User: How does this starting minibinder sit on its target, a cyanobacterial Rrf2 family transcriptional regulator?

Target: MMEISSKIKYTLLALLELTRYYEQEEFLQIEQIAVSQQIPDRYLGQLLMSLRRCGLVCSQRGVKGGYQLSKPPEEITLLEVLTCLEGAATQEYGELGEPLSMENMIIKEVWHEATKAALTVFGSYTLRGLYEKQQARQLLNPMYYI

Starting binder: GLDIEPGETEDEWQERLYPRAMEADRMRDAGEISKEEYDRIWNEEEKKQFAALDKALAEELKQ

Predicted structure:
Amino acid sequence: MMEISSKIKYTLLALLELTRYYEQEEFLQIEQIAVSQQIPDRYLGQLLMSLRRCGLVCSQRGVKGGYQLSKPPEEITLLEVLTCLEGAATQEYGELGEPLSMENMIIKEVWHEATKAALTVFGSYTLRGLYEKQQARQLLNPMYYI
Amino acid sequence: GLDIEPGETEDEWQERLYPRAMEADRMRDAGEISKEEYDRIWNEEEKKQFAALDKALAEELKQ
Repeated sequence: MMEISSKIKYTLLALLELTRYYEQEEFLQIEQIAVSQQIPDRYLGQLLMSLRRCGLVCSQRGVKGGYQLSKPPEEITLLEVLTCLEGAATQEYGELGEPLSMENMIIKEVWHEATKAALTVFGSYTLRGLYEKQQARQLLNPMYYI
Repeated sequence: GLDIEPGETEDEWQERLYPRAMEADRMRDAGEISKEEYDRIWNEEEKKQFAALDKALAEELKQ
């Protein structure tokens, strides 16, 4: 089972915070998101740049500026988020400096099949759905309120 | 460093960490770059910067 990277974790935490405030139509500043979700400022700033390039967030300059989701959270899937984080160009399993062999091709095909199954699961979750799951679990475990 | 420095604006910080990507943004706005080249430049700089971030976080987890 693959581990959740810091990049994915912090990105989802930031997007869930933006989801929380989407209906208020206000932009959140980096400091607000970082404090609320305990994300290192340097990581969050760079994540937001990538999310803006992907069209998942928009930004506004100035004293009242910040970030917000560019479209409703029920329209943003986890798959879309993960696709953004892997970049616009396909970087499947790194550049190959080694010759392609029949064995390498077969191994890569099996890996691709497993990855594709995982991506199907990720396509079934939206930011809205994840946010609602989070809220439901906080009601079952009050420790998370503090 | 990787952090926004005291007195540094977000724009200055972005230019410092992502100079090629910010130039690519300006070329896109001017209609002077293909989508493929724009994406290539951004992907290269993102990869470099996130590798540095991941390394820094890995060091912090050890101590």

Expert: The binder's first and third helices cover a helical stretch of the target. Binder Trp13, Trp42, Phe50 and Leu53 provide nonpolar contact around target Tyr43, Gln46 and Met49, while acidic side chains pair with target Arg42, Arg53 and Arg61. All structures and outcomes here are computed, not measured, and real binding may differ.

User: What does p.Phe50Ser do to the binder?

Expert: It is predicted to destabilize the complex. Binder Phe50, in the third helix, rests against target Lys7, Tyr43, Gln46 and Leu47. Serine is probably too small and polar to cover that patch, and the candidate has no reliable placement. The starting design remains the parent, the best design so far.

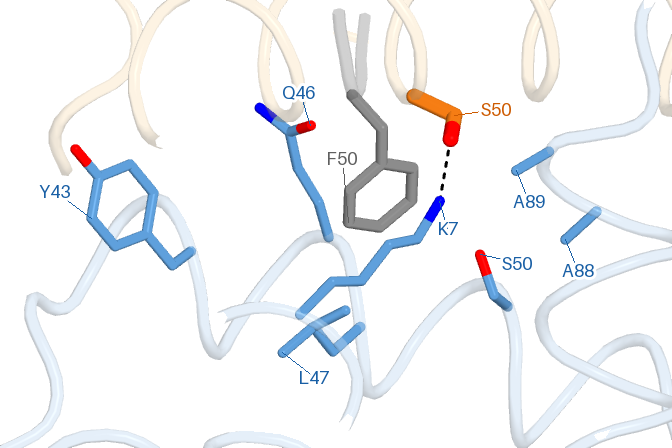
Substitution p.Phe50Ser near target Lys7, Tyr43, Gln46 and Leu47, with the old side chain gray, the new one orange and target residues blue. Only one of the repeated predictions is pictured each time, with dashes for its possible hydrogen bonds; a bond that most other predictions lack is treated as absent in the text.

User: What about p.Glu10Asn/p.Lys47Phe/p.Glu60Gln?

Expert: This candidate is also predicted to destabilize the complex and is dropped. In the parent, binder Glu10 hydrogen-bonds to target Tyr67, binder Glu60 pairs with target Arg42, and binder Lys47 has no consistent partner. The new binding geometry is uncertain, and no single substitution can be blamed.

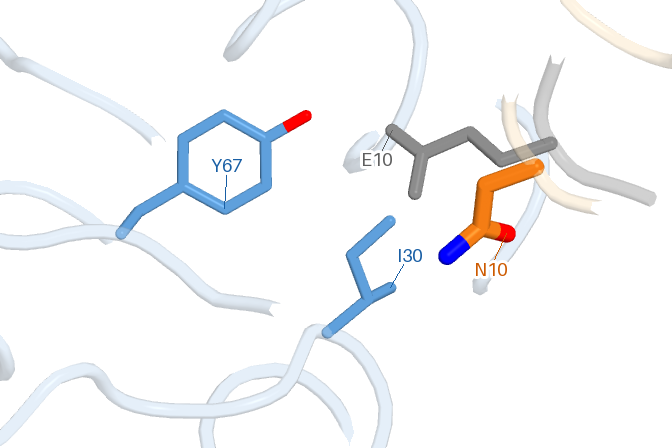
Substitution p.Glu10Asn beside target Ile30 and Tyr67.

User: How does p.Leu53Phe fare?

Expert: It is predicted to destabilize the complex, so the parent stands. Binder Leu53, in the third helix, nestles among target Arg42, Tyr43 and Gln46. A rigid aromatic ring may be too bulky there, though the candidate's placement is too doubtful to show a clash.

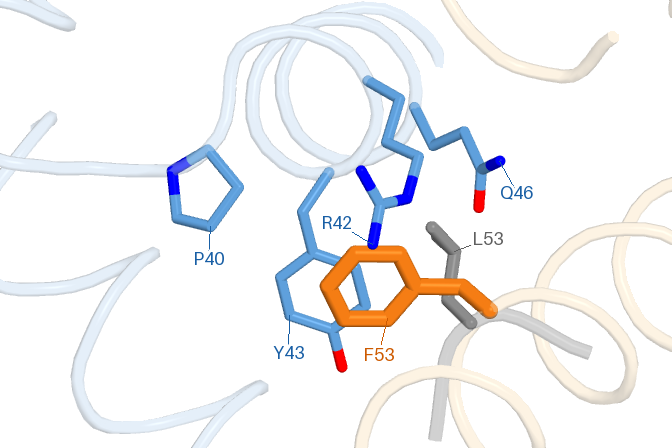
Substitution p.Leu53Phe among target Pro40, Arg42, Tyr43 and Gln46.

User: And p.Leu53Ser?

Expert: This one is predicted to stabilize the complex and becomes the parent. Serine still touches target Arg42 and Tyr43, and it hydrogen-bonds to target Gln46, as does the backbone of binder Gln49. Binder Tyr38 loses its packing against target Arg53. The added polar contacts plausibly outweigh the lost nonpolar surface in this setting.

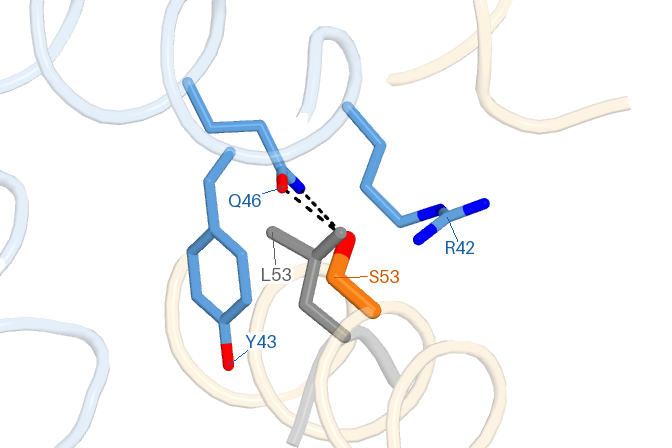
Substitution p.Leu53Ser among target Arg42, Tyr43 and Gln46.

User: What comes of p.Gln14Glu/p.Asp25Glu?

Expert: Predicted stability is essentially unchanged, and the parent stays. Binder Glu14, in the first helix, keeps its contact with target Met49 and adds a salt bridge to target Arg52. Binder position 25, in the second helix, has no lasting contact either way. Binder Glu46 loses its salt bridge to target Arg53, which may offset the gain.

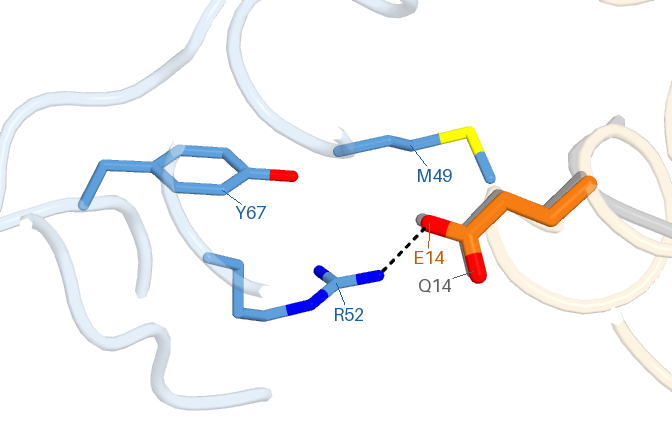
Substitution p.Gln14Glu near target Met49, Arg52 and Tyr67.

User: What is the effect of p.Glu46Ala?

Expert: It is predicted to leave the complex about as stable, and is not kept. Alanine gives up binder Glu46's hydrogen bond to target Ser50 and salt bridge to target Arg53. Meanwhile, binder Gln14 bonds to target Arg52 and binder Met22 meets target Met49. These may compensate, or the glutamate may contribute little.

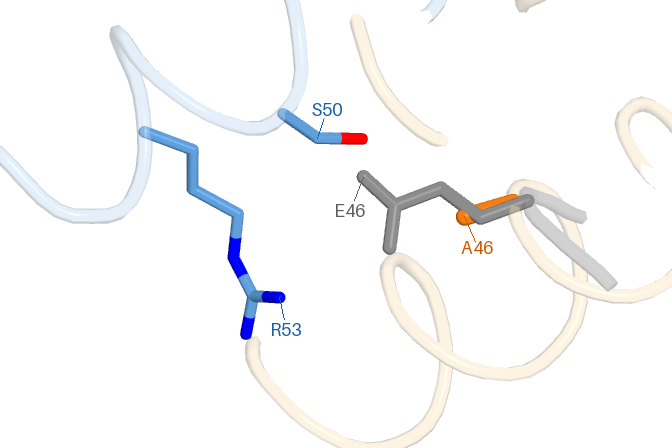
Substitution p.Glu46Ala facing target Ser50 and Arg53.

User: And tyrosines, as in p.Glu10Tyr/p.Glu46Tyr?

Expert: The pair is predicted to destabilize the complex greatly and is discarded. It removes the glutamates that bond to target Tyr67, Ser50 and Arg53, and no dependable arrangement emerges. Since alanine is tolerated at binder position 46, losing that charge is an unlikely explanation by itself. Bulk at either site could be responsible.

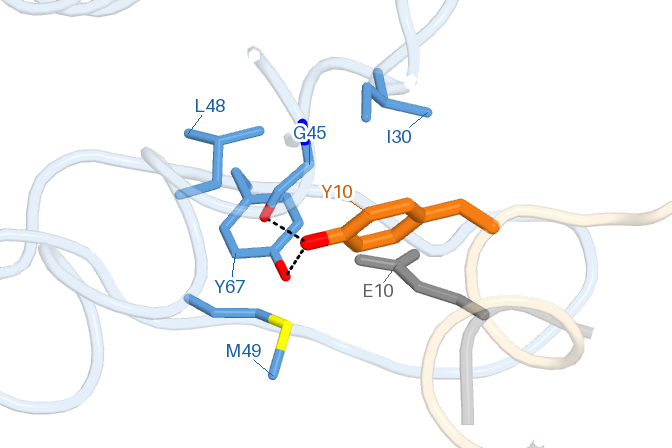
Substitution p.Glu10Tyr near target Ile30, Leu48, Met49 and Tyr67.

User: How about p.Glu10Asn/p.Asp25Glu?

Expert: This combination is predicted to stabilize the complex, and both substitutions carry forward. Binder Asn10 trades the glutamate's contact with target Tyr67 for contacts with target Gln29 and Ile30, hydrogen-bonding to the Ile30 backbone and to target Glu31. The longer binder Glu25 now reaches target Arg52.

Binder Thr9 and Asp11 also settle against the target loop from Arg61 to Val63, while binder Trp13 and Tyr18 give up contacts with target Gln46. Each substitution appears earlier in a candidate that brings no predicted gain, so context seems to matter.

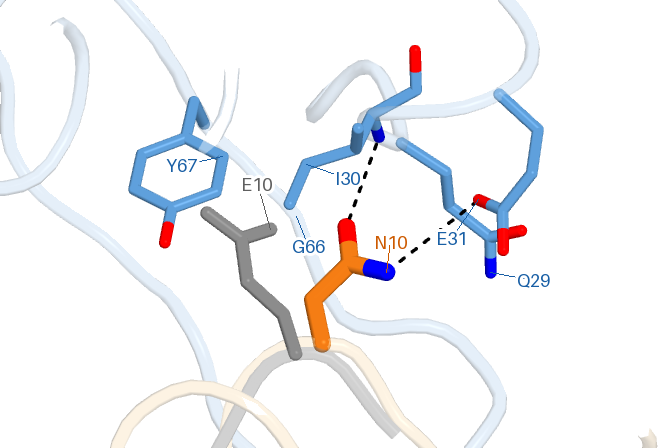
Substitution p.Glu10Asn near target Gln29, Ile30, Glu31 and Tyr67, with the old binder laid onto the new pose.

User: What happens with p.Leu2Gln/p.Glu8Asp/p.Gln14Glu?

Expert: Together they are predicted to stabilize the complex, making this the parent. In the binder's opening loop, Gln2 only grazes target Arg42, where leucine lay against it, and Asp8 just brushes target Glu31. Binder Glu14 retains contact with target Met49 and a hydrogen bond to target Tyr67.

Elsewhere, binder Asp3 pairs with target Arg42, binder Trp13 meets target Met49, and binder Asn10 moves from target Gln29 and Ile30 to the backbone of target Gln60. The benefit may lie in this rearrangement, with no one substitution clearly responsible.

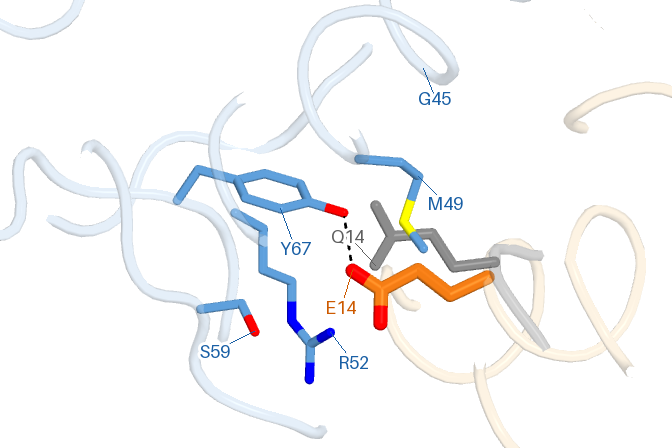
Substitution p.Gln14Glu beside target Met49, Arg52 and Tyr67.

User: What about p.Gln2Leu/p.Asn10Glu/p.Asp11Glu?

Expert: The set is predicted to destabilize the complex sharply, and the parent is retained. Binder position 2 stays marginal, and binder Glu10 bonds to the target backbone at Gly66 instead of Gln60. Binder Glu11 still touches target Arg61, but lacks the aspartate's salt bridge to it and hydrogen bond to the target Gly62 backbone. Binder Gln49 also leaves target Gln46. Shorter side chains may fit this target loop better.

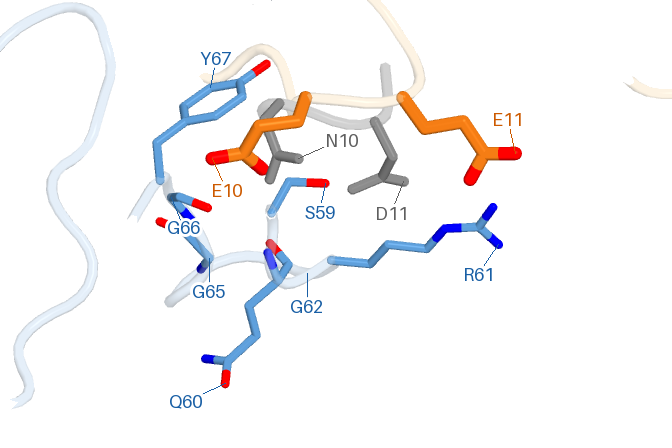
Substitutions p.Asn10Glu/p.Asp11Glu along target Gln60, Arg61, Gly62, Gly66 and Tyr67.

User: What does p.Ser53Asp do?

Expert: It is predicted to destabilize the complex, so serine stays. Aspartate keeps the hydrogen bond to target Gln46 and touches target Arg42, but loses contact with target Tyr43. Binder Gln49 and Asp54 lose hydrogen bonds to target Gln46 and Tyr43, respectively. A charge here may disturb its neighbors, at a cost that new contacts from binder Gly7 and Asn10 do not repay.

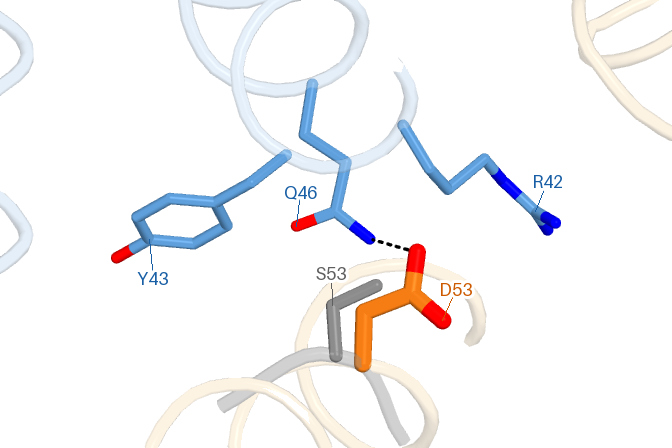
Substitution p.Ser53Asp among target Arg42, Tyr43 and Gln46.

User: And p.Asp3Asn/p.Leu17Ile/p.Asp54Leu?

Expert: A large destabilization of the complex is predicted, and none is kept. Neutral binder Asn3 cannot maintain the salt bridge to target Arg42, and binder Ile17 loses leucine's contact with that arginine. Binder Leu54 has no polar group to replace aspartate's hydrogen bond to target Tyr43. Binder Tyr18 and Gln49 also lose contacts with target Gln46. Any of these losses could contribute.

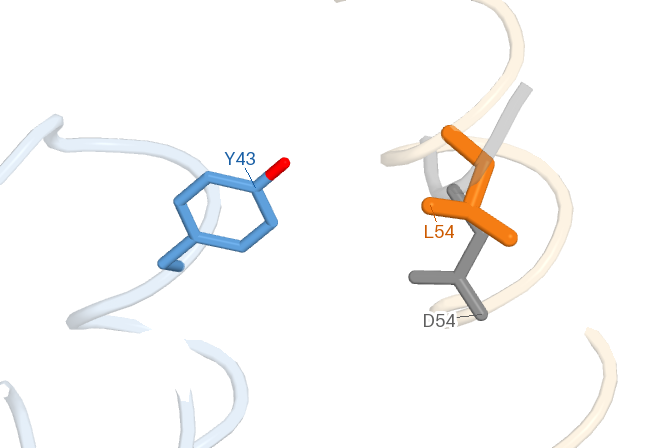
Substitution p.Asp54Leu beside target Tyr43, with the old binder laid onto the new pose.

User: How does p.Asn10Asp/p.Tyr18Ile/p.Tyr38Lys turn out?

Expert: It is predicted to destabilize the complex severely and is set aside, with no trustworthy placement. Aspartate lacks the amide donor that binder Asn10 may offer the target Gln60 backbone. Isoleucine removes the ring of binder Tyr18, a loop residue lying over target Gln46 and Met49. Lysine puts a positive charge where binder Tyr38 skims target Arg53. Each is a possible cause.

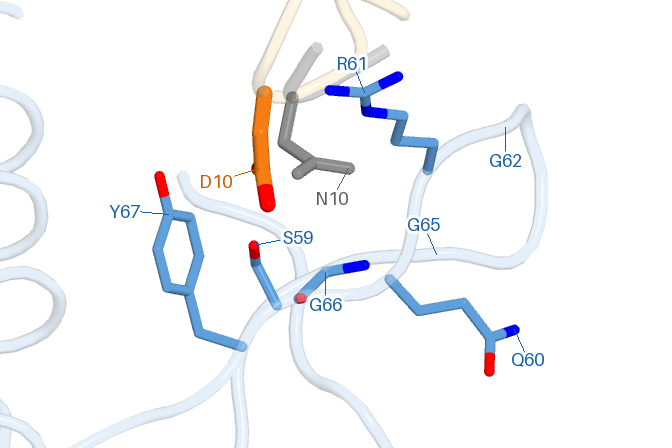
Substitution p.Asn10Asp near target Gln60, Gly66 and Tyr67.

User: What about p.Ile4Thr/p.Glu14Asp/p.Gln49Met?

Expert: These too are predicted to destabilize the complex greatly, leaving the parent in place. Threonine offers less nonpolar surface than binder Ile4 presents to target Ile30, and aspartate may fall short of binder Glu14's partner, target Tyr67. Methionine cannot reproduce binder Gln49's side-chain hydrogen bonds to target Arg42 and Gln46. The candidate's position is unresolved, so these remain inferences.

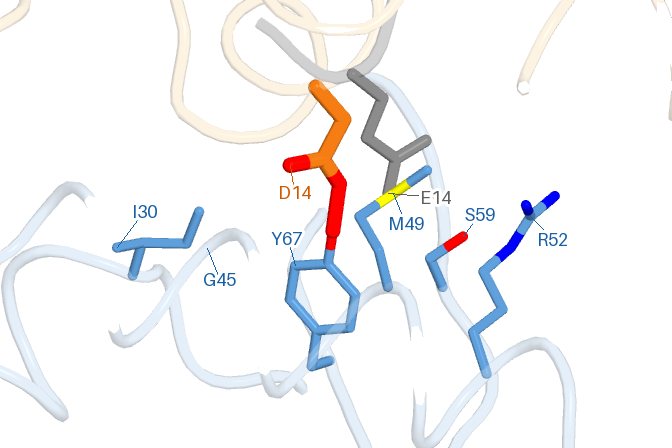
Substitution p.Glu14Asp near target Met49, Arg52 and Tyr67.

User: What does the reversion p.Ser53Leu do?

Expert: It is predicted to stabilize the complex and gives the new parent. Leucine again fits among target Arg42, Tyr43 and Gln46, replacing serine's hydrogen bond. Binder Glu14 pairs with target Arg52, binder Tyr18 bonds to the target Gln46 backbone, and binder Asn10's backbone bonds to target Gln29. Binder Asp3 loses its salt bridge, and binder Gln49 its bonds to target Gln46.

The earlier preference for serine is thus reversed. The intervening substitutions may seat the binder differently, so that nonpolar packing counts for more.

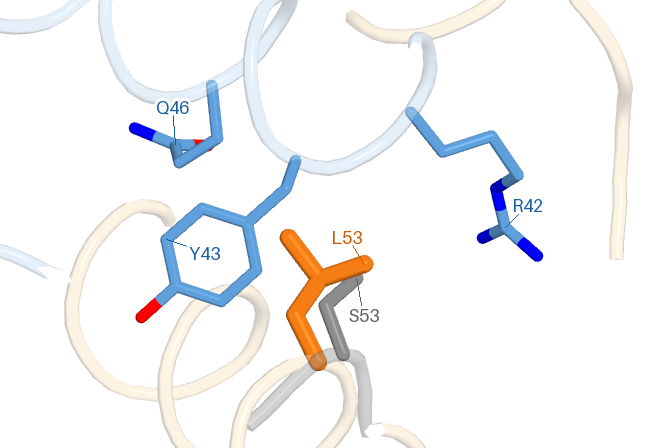
Substitution p.Ser53Leu among target Arg42, Tyr43 and Gln46.

User: And p.Pro6Glu?

Expert: No appreciable change in stability is predicted, so proline stays. Binder Pro6 scarcely meets target Glu31, and glutamate brings a like charge close to it. Binder Asp39 loses its bonds to target Arg53, and binder Tyr18 its bond to the target Gln46 backbone. The contacts do not explain why this costs so little.

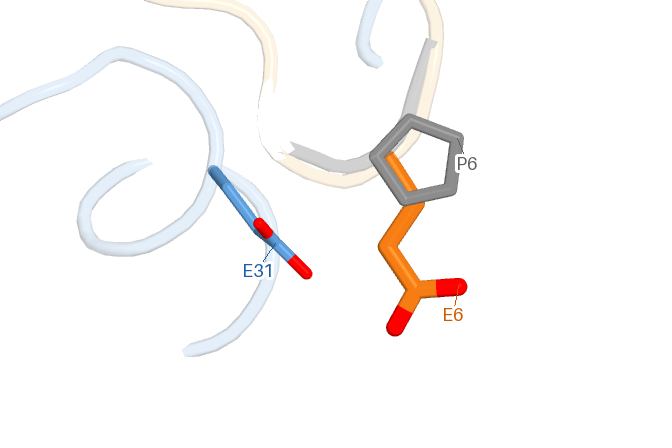
Substitution p.Pro6Glu beside target Glu31.

User: What about p.Pro6Glu/p.Met22Leu/p.Ala52Leu?

Expert: The complex is predicted to be about as stable, and the parent holds. Binder Glu6 again approaches target Glu31. Binder position 22 only skirts target Met49 and Arg52 with either side chain, and binder position 52 has no regular partner. Binder Ile4 and Glu15 gain contacts with target Arg42 and Arg61, respectively, while binder Tyr18 again loses its bond to the target backbone. The substituted sites are probably too peripheral to matter much.

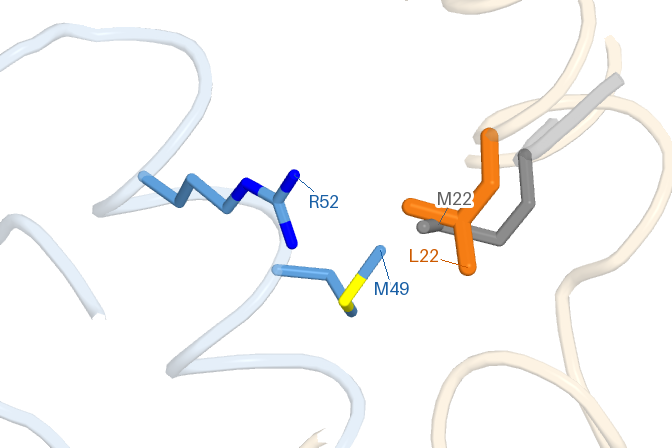
Substitution p.Met22Leu near target Met49 and Arg52.

User: Which design is best overall, and what does this target want?

Expert: The best carries p.Leu2Gln/p.Glu8Asp/p.Glu10Asn/p.Gln14Glu/p.Asp25Glu, with leucine restored at binder position 53. It is predicted to form a much more stable complex than the start, with a confidently modelled interface.

Final binder: GQDIEPGDTNDEWEERLYPRAMEAERMRDAGEISKEEYDRIWNEEEKKQFAALDKALAEELKQ

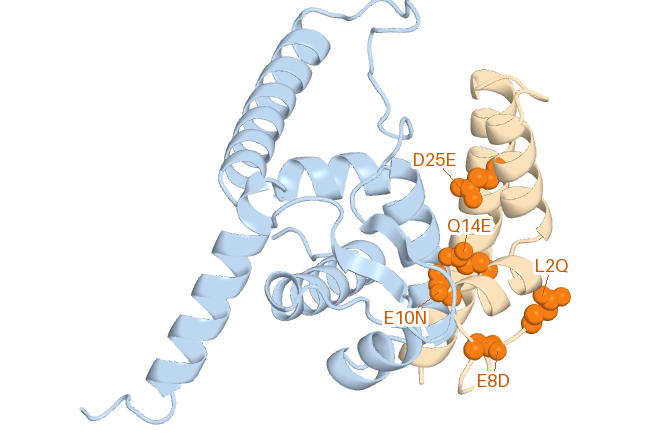
The whole final complex, target pale blue and binder pale orange, with side chains that differ from the start as orange spheres.

The predictions favor nonpolar cover for the target helix bearing Tyr43, Gln46 and Met49. Binder Phe50 has the most direct support, and binder Trp13, Tyr18, Trp42 and Leu57 extend that surface. Binder position 53 suits an uncharged side chain smaller than phenylalanine: leucine in the final setting, serine in the starting one.

Around this core, they favor acids facing target arginines: binder Asp11 at target Arg61, binder Glu14 and Glu25 at target Arg52, and binder Asp39 at target Arg53. Short polar groups also feature, with binder Asn10 bonding to the target backbone and binder Asp54 to target Tyr43. Evidence for these comes from combined substitutions or modelled contacts alone, and binder Glu46 shows that a salt bridge can be dispensable.

The predictions disfavor serine at binder position 50 and phenylalanine or aspartate at 53. Less certainly, they argue against lengthening binder Asn10 and Asp11, placing tyrosines at both 10 and 46, or stripping away the binder's contacts with target Arg42, Tyr43 and Gln46.